User: The target is a bacterial DUF3303 domain-containing protein: MQFMLTWTLHPETFEEALQYFSQLTPEDDREQLGESVTLVGRWNDLVSRTGVAILESDDVSAVNDFCLKWTNVCDMKITPVMNDEKVRALGKSRS

The starting nanobody, numbered sequentially along its chain: EVQLVESGGGLVQAGGSLRLSCVASGITSNYILMAWYRQPPGNERDWVATILLDLTSKADSVKGRFTVSRDNAKNTLYLQMNSLEPEDTATYYCWDLKDDIWGQGTLVTVSS

Modelled complex:
């Protein structure tokens, strides 16, 4: 199951959050996400202090647990989403 | 003015444990990002671990062995060091990003 994660970094902690994130590696990402959550892709808009990621997981609690680690420095939203393959399959089943 | 004072260093046998403390004193209560660094004898200062509020990160060389934490009520940053190795011998410093201030350091010596 895929989730779209969107966030806005708090202005008062932005410099610190950027510094912290800059020292992380892909292995650190996997460790923070846990074994049941996969990062499909992540993009940041540093000028607006926003970002988006696609996570893949069958464990919504694990997705929330990851996000809760960051809520002191950003506002986050988790939205269930479907890729093109699933959307097309759903459309075919409805006709 | 903000001051950082490290303590808890000493001589320890390989495989042993130490807990370092860094007490922050002064006017500011906004220790948002703090870090531990270490300087081995005759070498440059190396990053060990960082804490950003409740988030932590560590250098690969100390993962599984060291834990950074803090007690906000005491304005104290901790470094729990387990399974110490001779390569961990260094002067350990704490650092605060906001004021760009270093402590005086505490010496850790790990003997084999």
């Amino acid at each position: 199951m895929q989730f779209m994660l969107t966030w806005t970094l708090h202005p008062e902690t932005f410099e610190e959050a950027l510094q912290y994130f800059s020292q992380l590696t892909p292995e650190d990402d996997r460790e923070q996400l846990g074994e049941s959550v996969t990062l499909v892709g992540r993009w940041n808009d540093l000028v607006s202090r926003t970002g988006v990621a696609i996570l893949e997981s069958d464990d919504v609690s694990a997705v929330n647990d990851f996000c809760l680690k960051w809520t002191n420095v950003c506002d986050m939203k988790i939205t269930p989403v479907m890729n093109d393959e699933k959307v097309r399959a759903l459309g075919k089943s409805r006709s | 003015e903000v001051q950082l004072v490290e303590s808890g260093g000493g001589l320890v046998q390989a495989g042993g444990s130490l807990r370092l403390s860094c007490v922050a004193s002064g006017i500011t209560s906004n220790y948002i990002l703090m870090a531990w660094y270490r300087q081995p004898p005759g070498n440059e200062r190396d990053w060990v671990a960082t804490i950003l509020l409740d988030l932590t990160s560590k250098a690969d060389s100390v993962k599984g062995r060291f834990t950074v934490s803090r007690d906000n009520a005491k304005n104290t940053l901790y470094l729990q060091m387990n399974s110490l190795e001779p390569e961990d011998t260094a002067t350990y410093y704490c650092w605060d990003l906001k004021d760009d201030i270093w402590g005086q350091g505490t010496l850790v010596t790990v003997s084999s």

Model: All structures and outcomes here come from a prediction model, not measurement, and real binding may differ.

User: The first variant puts isoleucine in place of Leu52 and glutamine in place of Ser57, both in the binder's CDR2. Leu52 sits against the target's Glu16, Ala17, Tyr20 and Val73, and Ser57 touches that same Tyr20. What happens?

Model: It ranks far lower, with no reliable placement on the target. Isoleucine branches closer to the backbone than leucine and may fit that niche poorly, though either swap could be responsible. The starting design remains the current lead.

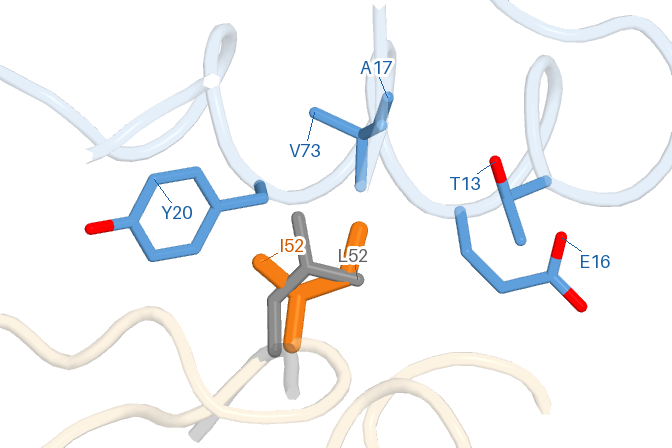
Isoleucine in place of Leu52 near target Glu16, Ala17, Tyr20 and Val73, with the old side chain gray, the new orange and target residues blue. The close-ups each come from a single predicted structure, whose polar contacts are dashed; a bond that most other predictions lack is treated as absent in the text.

User: What about valine in place of Thr50 and tyrosine in place of Leu53, also in CDR2? Thr50 hydrogen-bonds to the target's Gln23, and Leu53 touches its Asn72.

Model: The modelled interaction gets weaker. Tyr53 adds target Val73, but Val50 merely rests against Tyr20 and Gln23. Losing that hydrogen bond, and one from binder Asp54 to Asn72, may outweigh new polar contacts elsewhere.

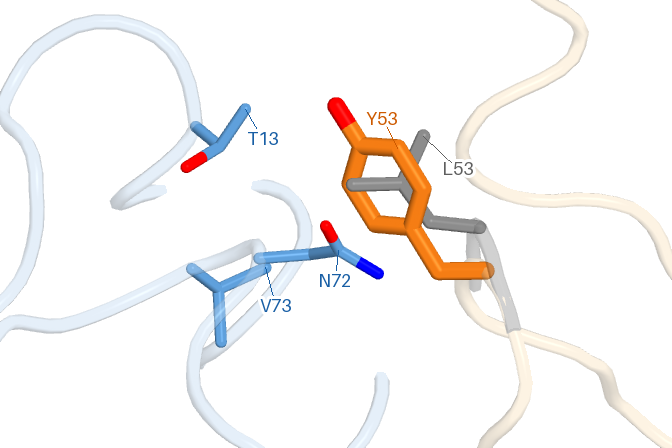
Tyrosine in place of Leu53, beside target Asn72 and Val73.

User: And isoleucine in place of Leu52 with tyrosine in place of Leu55? Both leucines touch the target's Tyr20, and Leu55 also meets its Lys69 and Trp70.

Model: This is strongly disfavored by the calculation, which finds no convincing complex. Ile52 is again a suspect, but a rigid ring at 55 could also crowd the target's aromatics.

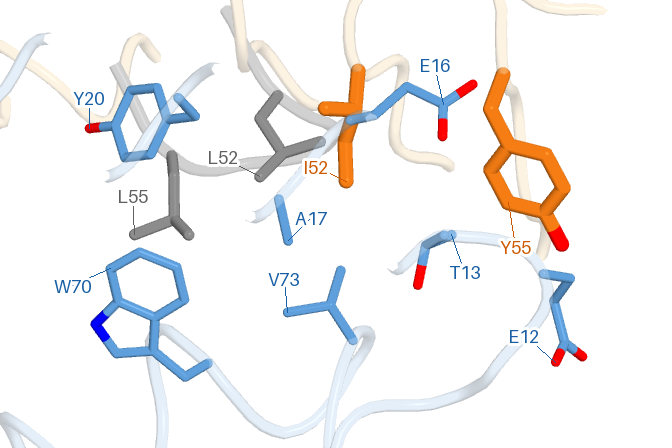
Isoleucine in place of Leu52 and tyrosine in place of Leu55, near target Tyr20, Trp70 and Val73.

User: Suppose asparagine goes in place of Leu52, in its niche by target Tyr20, and isoleucine in place of CDR3's Leu97, which touches target Glu16.

Model: The pair comes out far behind in the prediction, without a dependable binding arrangement. A polar amide probably suits that largely nonpolar niche badly, although Ile97 may contribute.

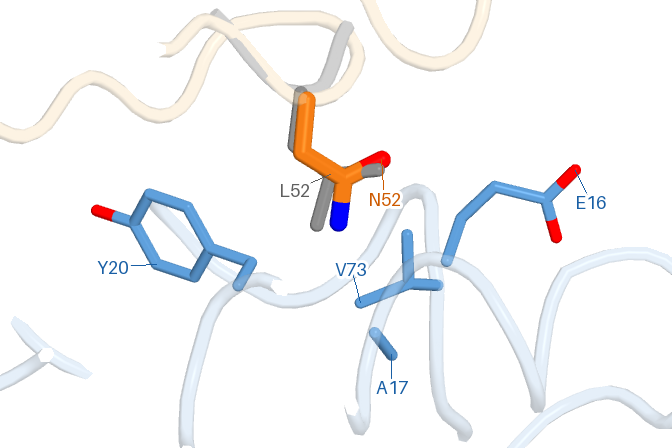
Asparagine in place of Leu52, overlaid on the earlier design's pose near target Ala17, Tyr20 and Val73.

User: How about glutamate in place of Thr56 and lysine in place of Ser57? Thr56 hydrogen-bonds through its backbone to the target's Tyr20, which Ser57 also touches.

Model: The ranking is about level, so the current lead stays. Glu56 keeps the bond, which needs no particular side chain. Lys57 trades Tyr20 for target Gln23, Leu24 and a salt bridge with Asp28, perhaps an even exchange.

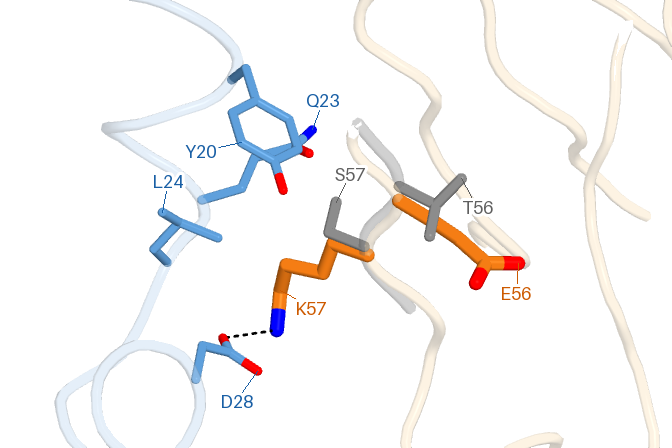
Glutamate in place of Thr56 and lysine in place of Ser57, near target Tyr20, Gln23, Leu24 and Asp28.

User: Next is valine in place of Ile32 and lysine in place of Asp100. Ile32, in CDR1, touches the target's Thr13 and Glu16, while Asp100, in CDR3, has no consistent contact.

Model: The prediction hardly moves, and neither swap is kept. Val32 preserves both contacts and Lys100 finds no lasting partner, so the interface seems largely unaffected.

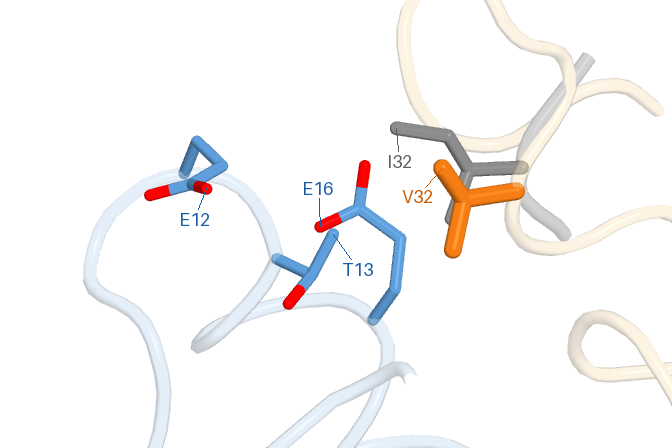
Valine in place of Ile32, beside target Thr13 and Glu16.

User: What of proline in place of Leu55 and asparagine in place of Ser57? Both old residues touch the target's Tyr20, with Leu55 also reaching its Lys69 and Trp70.

Model: These swaps are expected to hurt badly, and the binder's position becomes uncertain. Proline has less reach and constrains the backbone, so it may distort CDR2, though Asn57's share is unknown.

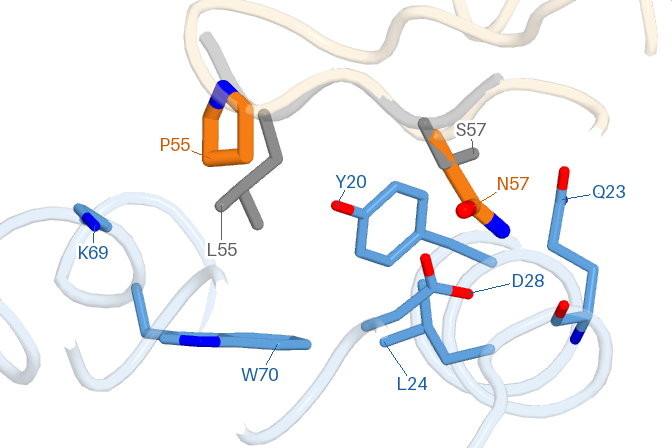
Proline in place of Leu55 and asparagine in place of Ser57, overlaid on the earlier design's pose near target Tyr20, Asp28 and Trp70.

User: Now take tyrosine in place of CDR1's Leu33 and isoleucine in place of Leu52. Both leucines touch the target's Glu16 and Tyr20, and Leu33 also meets its Gln19.

Model: The variant ranks much lower, again without a credible complex. Ile52 has now fared this way with three different partners, which implicates it without clearing the bulky Tyr33.

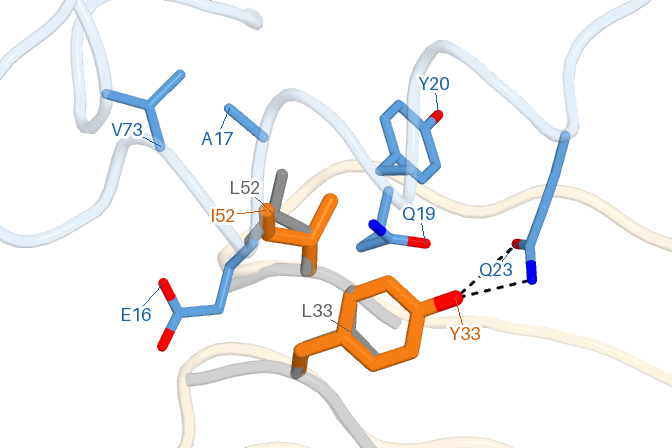
Tyrosine in place of Leu33 and isoleucine in place of Leu52, near target Glu16, Gln19 and Tyr20.

User: And tyrosine in place of Leu53, which touches target Asn72, with valine in place of Ser57, which touches target Tyr20?

Model: The modelled interaction gets stronger, making this the current lead. Tyr53 covers Asn72 and Val73, and Val57 meets Tyr20, Gln23 and Leu24. The added nonpolar contact plausibly outweighs losing binder Asp54's hydrogen bond to Asn72. Tyr53 fell behind when paired with Val50, so its partner swap evidently matters.

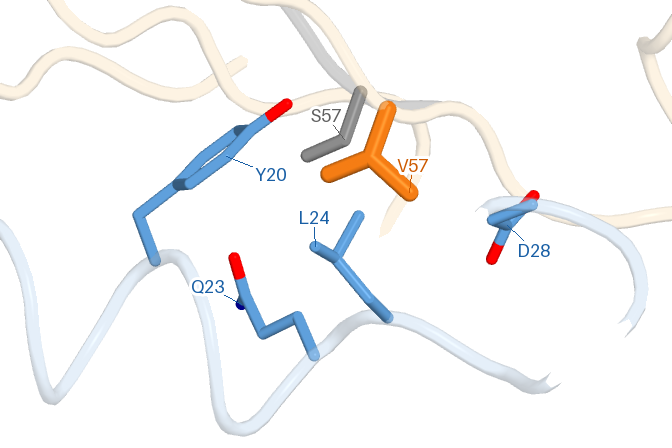
Valine in place of Ser57, beside target Tyr20, Gln23 and Leu24.

User: From there, what about asparagine in place of Tyr53 and aspartate in place of Leu55? The ring lies against the target's Asn72 and Val73, the leucine against its Tyr20, Lys69 and Trp70.

Model: The calculation heavily disfavors it and settles on no trustworthy arrangement. Both swaps remove hydrophobic surface, and burying a charge beside the target's aromatics is probably costly, even with Lys69 nearby.

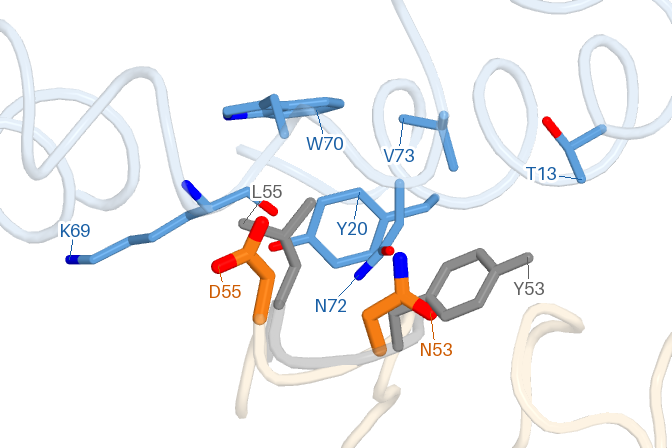
Asparagine in place of Tyr53 and aspartate in place of Leu55, overlaid on the earlier design's pose near target Tyr20, Trp70 and Asn72.

User: Consider threonine in place of Tyr53, giving up the ring against target Asn72 and Val73, and arginine in place of Lys98. That CDR3 lysine forms a salt bridge with target Glu16.

Model: This comes out ahead and becomes the current lead. Thr53 retains only Asn72, while Arg98 keeps the salt bridge and adds a hydrogen bond to the backbone of target Glu12. Arginine's extra donors may explain the gain, though neither swap is tested alone.

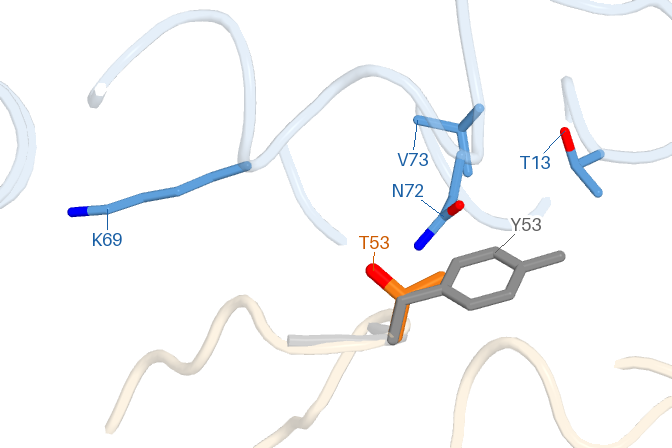
Threonine in place of Tyr53, near target Asn72 and Val73.

User: What about valine in place of Ile32, next to target Thr13 and Glu16, with arginine in place of Val57, which touches target Tyr20, Gln23 and Leu24?

Model: It ranks lower. Val32 keeps its contacts. Arg57 gains a salt bridge with Asp28 and a hydrogen bond to Gln23's backbone, but leaves Tyr20 and Leu24. Binder Thr50 also loses its bond to Gln23, and Trp47 its packing there. Those losses likely outweigh the new pairings.

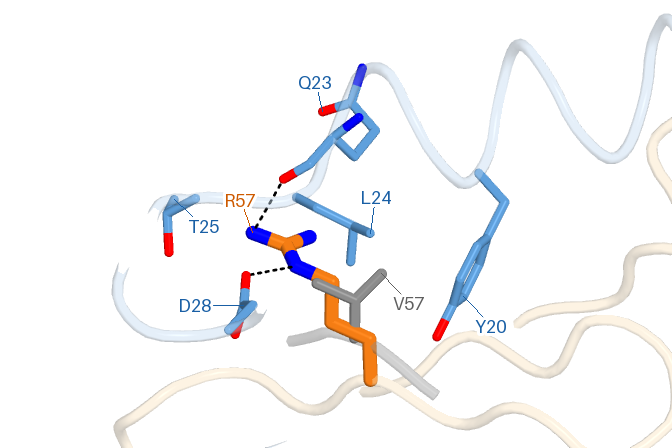
Arginine in place of Val57, near target Tyr20, Gln23, Leu24 and Asp28.

User: And glutamate in place of Leu33 with asparagine in place of Thr53? Leu33 touches the target's Glu16, Gln19 and Tyr20, and Thr53 its Asn72.

Model: The changes are expected to hurt. Glu33 loses Tyr20 and brings a negative charge beside Glu16, while Asn53 only grazes Asn72 and Val73. Reduced packing and charge repulsion may both contribute.

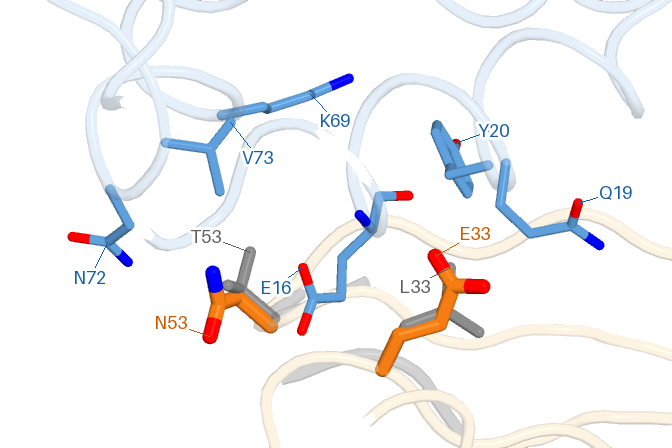
Glutamate in place of Leu33 and asparagine in place of Thr53, near target Glu16, Tyr20 and Asn72.

User: Another variant has arginine in place of Tyr31, methionine in place of both Leu52 and Leu55, and tyrosine in place of Thr53. Tyr31, in CDR1, has no regular contact, the leucines flank target Tyr20, and Thr53 touches target Asn72. How does it fare?

Model: It is favored by the calculation and takes over as the current lead. The methionines keep the leucines' partners, Tyr53 regains target Val73, and Arg31 has no stable contact. Binder Trp95 now meets target Gln19, while Thr56 loses a backbone bond to target Gln32. Flexible methionines may settle more snugly around Tyr20, but the credit cannot be divided among four swaps.

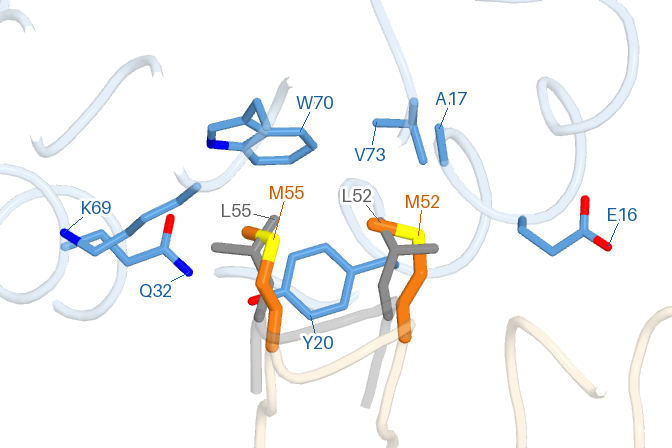
Methionine in place of Leu52 and Leu55, near target Ala17, Tyr20, Trp70 and Val73.

User: Try glutamine in place of Thr50, valine in place of Thr56, tyrosine in place of Val57 and asparagine in place of Leu97. On the target, Thr50 bonds to Gln23, Thr56's backbone bonds to Tyr20, Val57 touches Tyr20, Gln23 and Leu24, and Leu97 meets Glu15, Glu16 and Gln19.

Model: The modelled interaction gets much weaker. Gln50 bonds to Tyr20's backbone instead and Tyr57 to Asp28, but Val56 and Asn97 barely brush their former partners. Binder Asp60 also ends up near the like-charged Asp28. The new bonds apparently cannot offset these scattered costs.

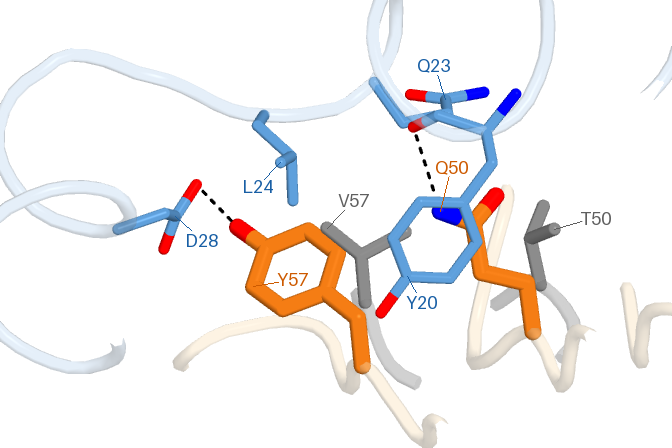
Glutamine in place of Thr50 and tyrosine in place of Val57, near target Tyr20, Gln23 and Asp28.

User: What about threonine in place of Ile32, now touching only target Glu16, and asparagine in place of Val57, which lies against target Tyr20, Gln23 and Leu24?

Model: That falls behind in the prediction. Thr32 still touches Glu16, and Asn57 keeps Tyr20 and Leu24 while hydrogen-bonding to Asp28 and Gln23's backbone. The contacts don't explain the drop, though both swaps add polar groups that must shed water.

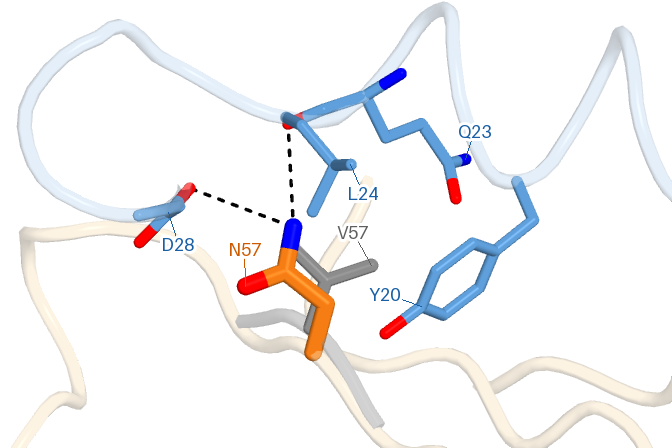
Asparagine in place of Val57, near target Tyr20, Gln23, Leu24 and Asp28.

User: And valine in place of Leu33 with leucine in place of Arg98? Leu33 spans the target's Glu16, Gln19 and Tyr20, while Arg98 pairs with its Glu16 and Glu12's backbone.

Model: This ranks far lower. The shorter Val33 reaches only Glu16, and Leu98 scarcely meets it, losing both the salt bridge and the hydrogen bond. Both losses probably matter.

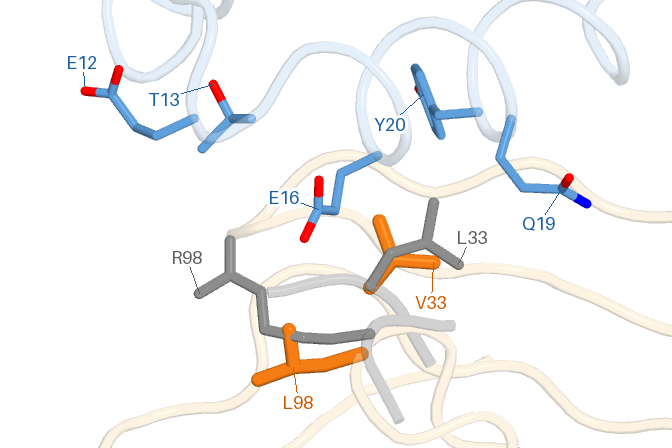
Valine in place of Leu33 and leucine in place of Arg98, near target Glu12, Glu16, Gln19 and Tyr20.

User: Which design is best overall?

Model: The variant with two methionines, which ranks far above the start and has a confidently predicted interface. It carries Arg31, Met52, Tyr53, Met55, Val57 and Arg98: EVQLVESGGGLVQAGGSLRLSCVASGITSNRILMAWYRQPPGNERDWVATIMYDMTVKADSVKGRFTVSRDNAKNTLYLQMNSLEPEDTATYYCWDLRDDIWGQGTLVTVSS

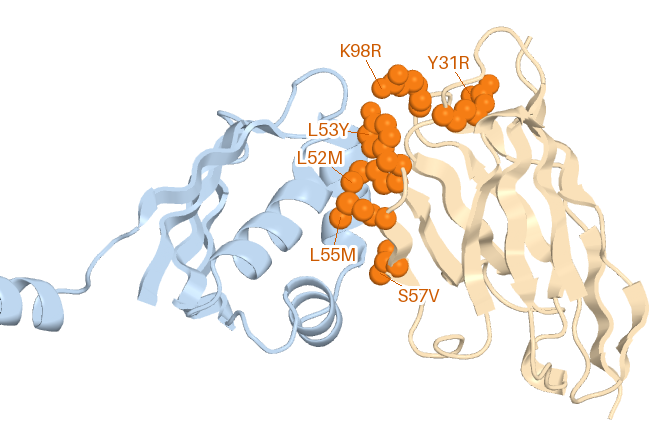
The final complex, with the target pale blue, the binder pale orange and side chains that differ from the start as orange spheres.

User: So what does this target want from a binder?

Model: The predictions favor nonpolar side chains around the target's Tyr20: leucine at binder position 33, methionine or leucine at 52 and 55, and a compact valine at 57. Tyrosine at 53 covers target Asn72 and Val73, though threonine also serves, and Leu97 lies along target Glu15, Glu16 and Gln19. The favored polar anchors are Thr50 to target Gln23, the backbone at 56 to Tyr20, and Arg98 to Glu16 and Glu12's backbone.

Since the swaps come in combination, individual blame is inferred. Still, the calculation disfavors variants with isoleucine or asparagine at 52, with proline, aspartate or tyrosine at 55, or that replace Leu33, Thr50 or Leu97 or remove the charge at 98. Reaching for target Asp28 with a polar or charged residue at 57 brings no predicted gain in these variants.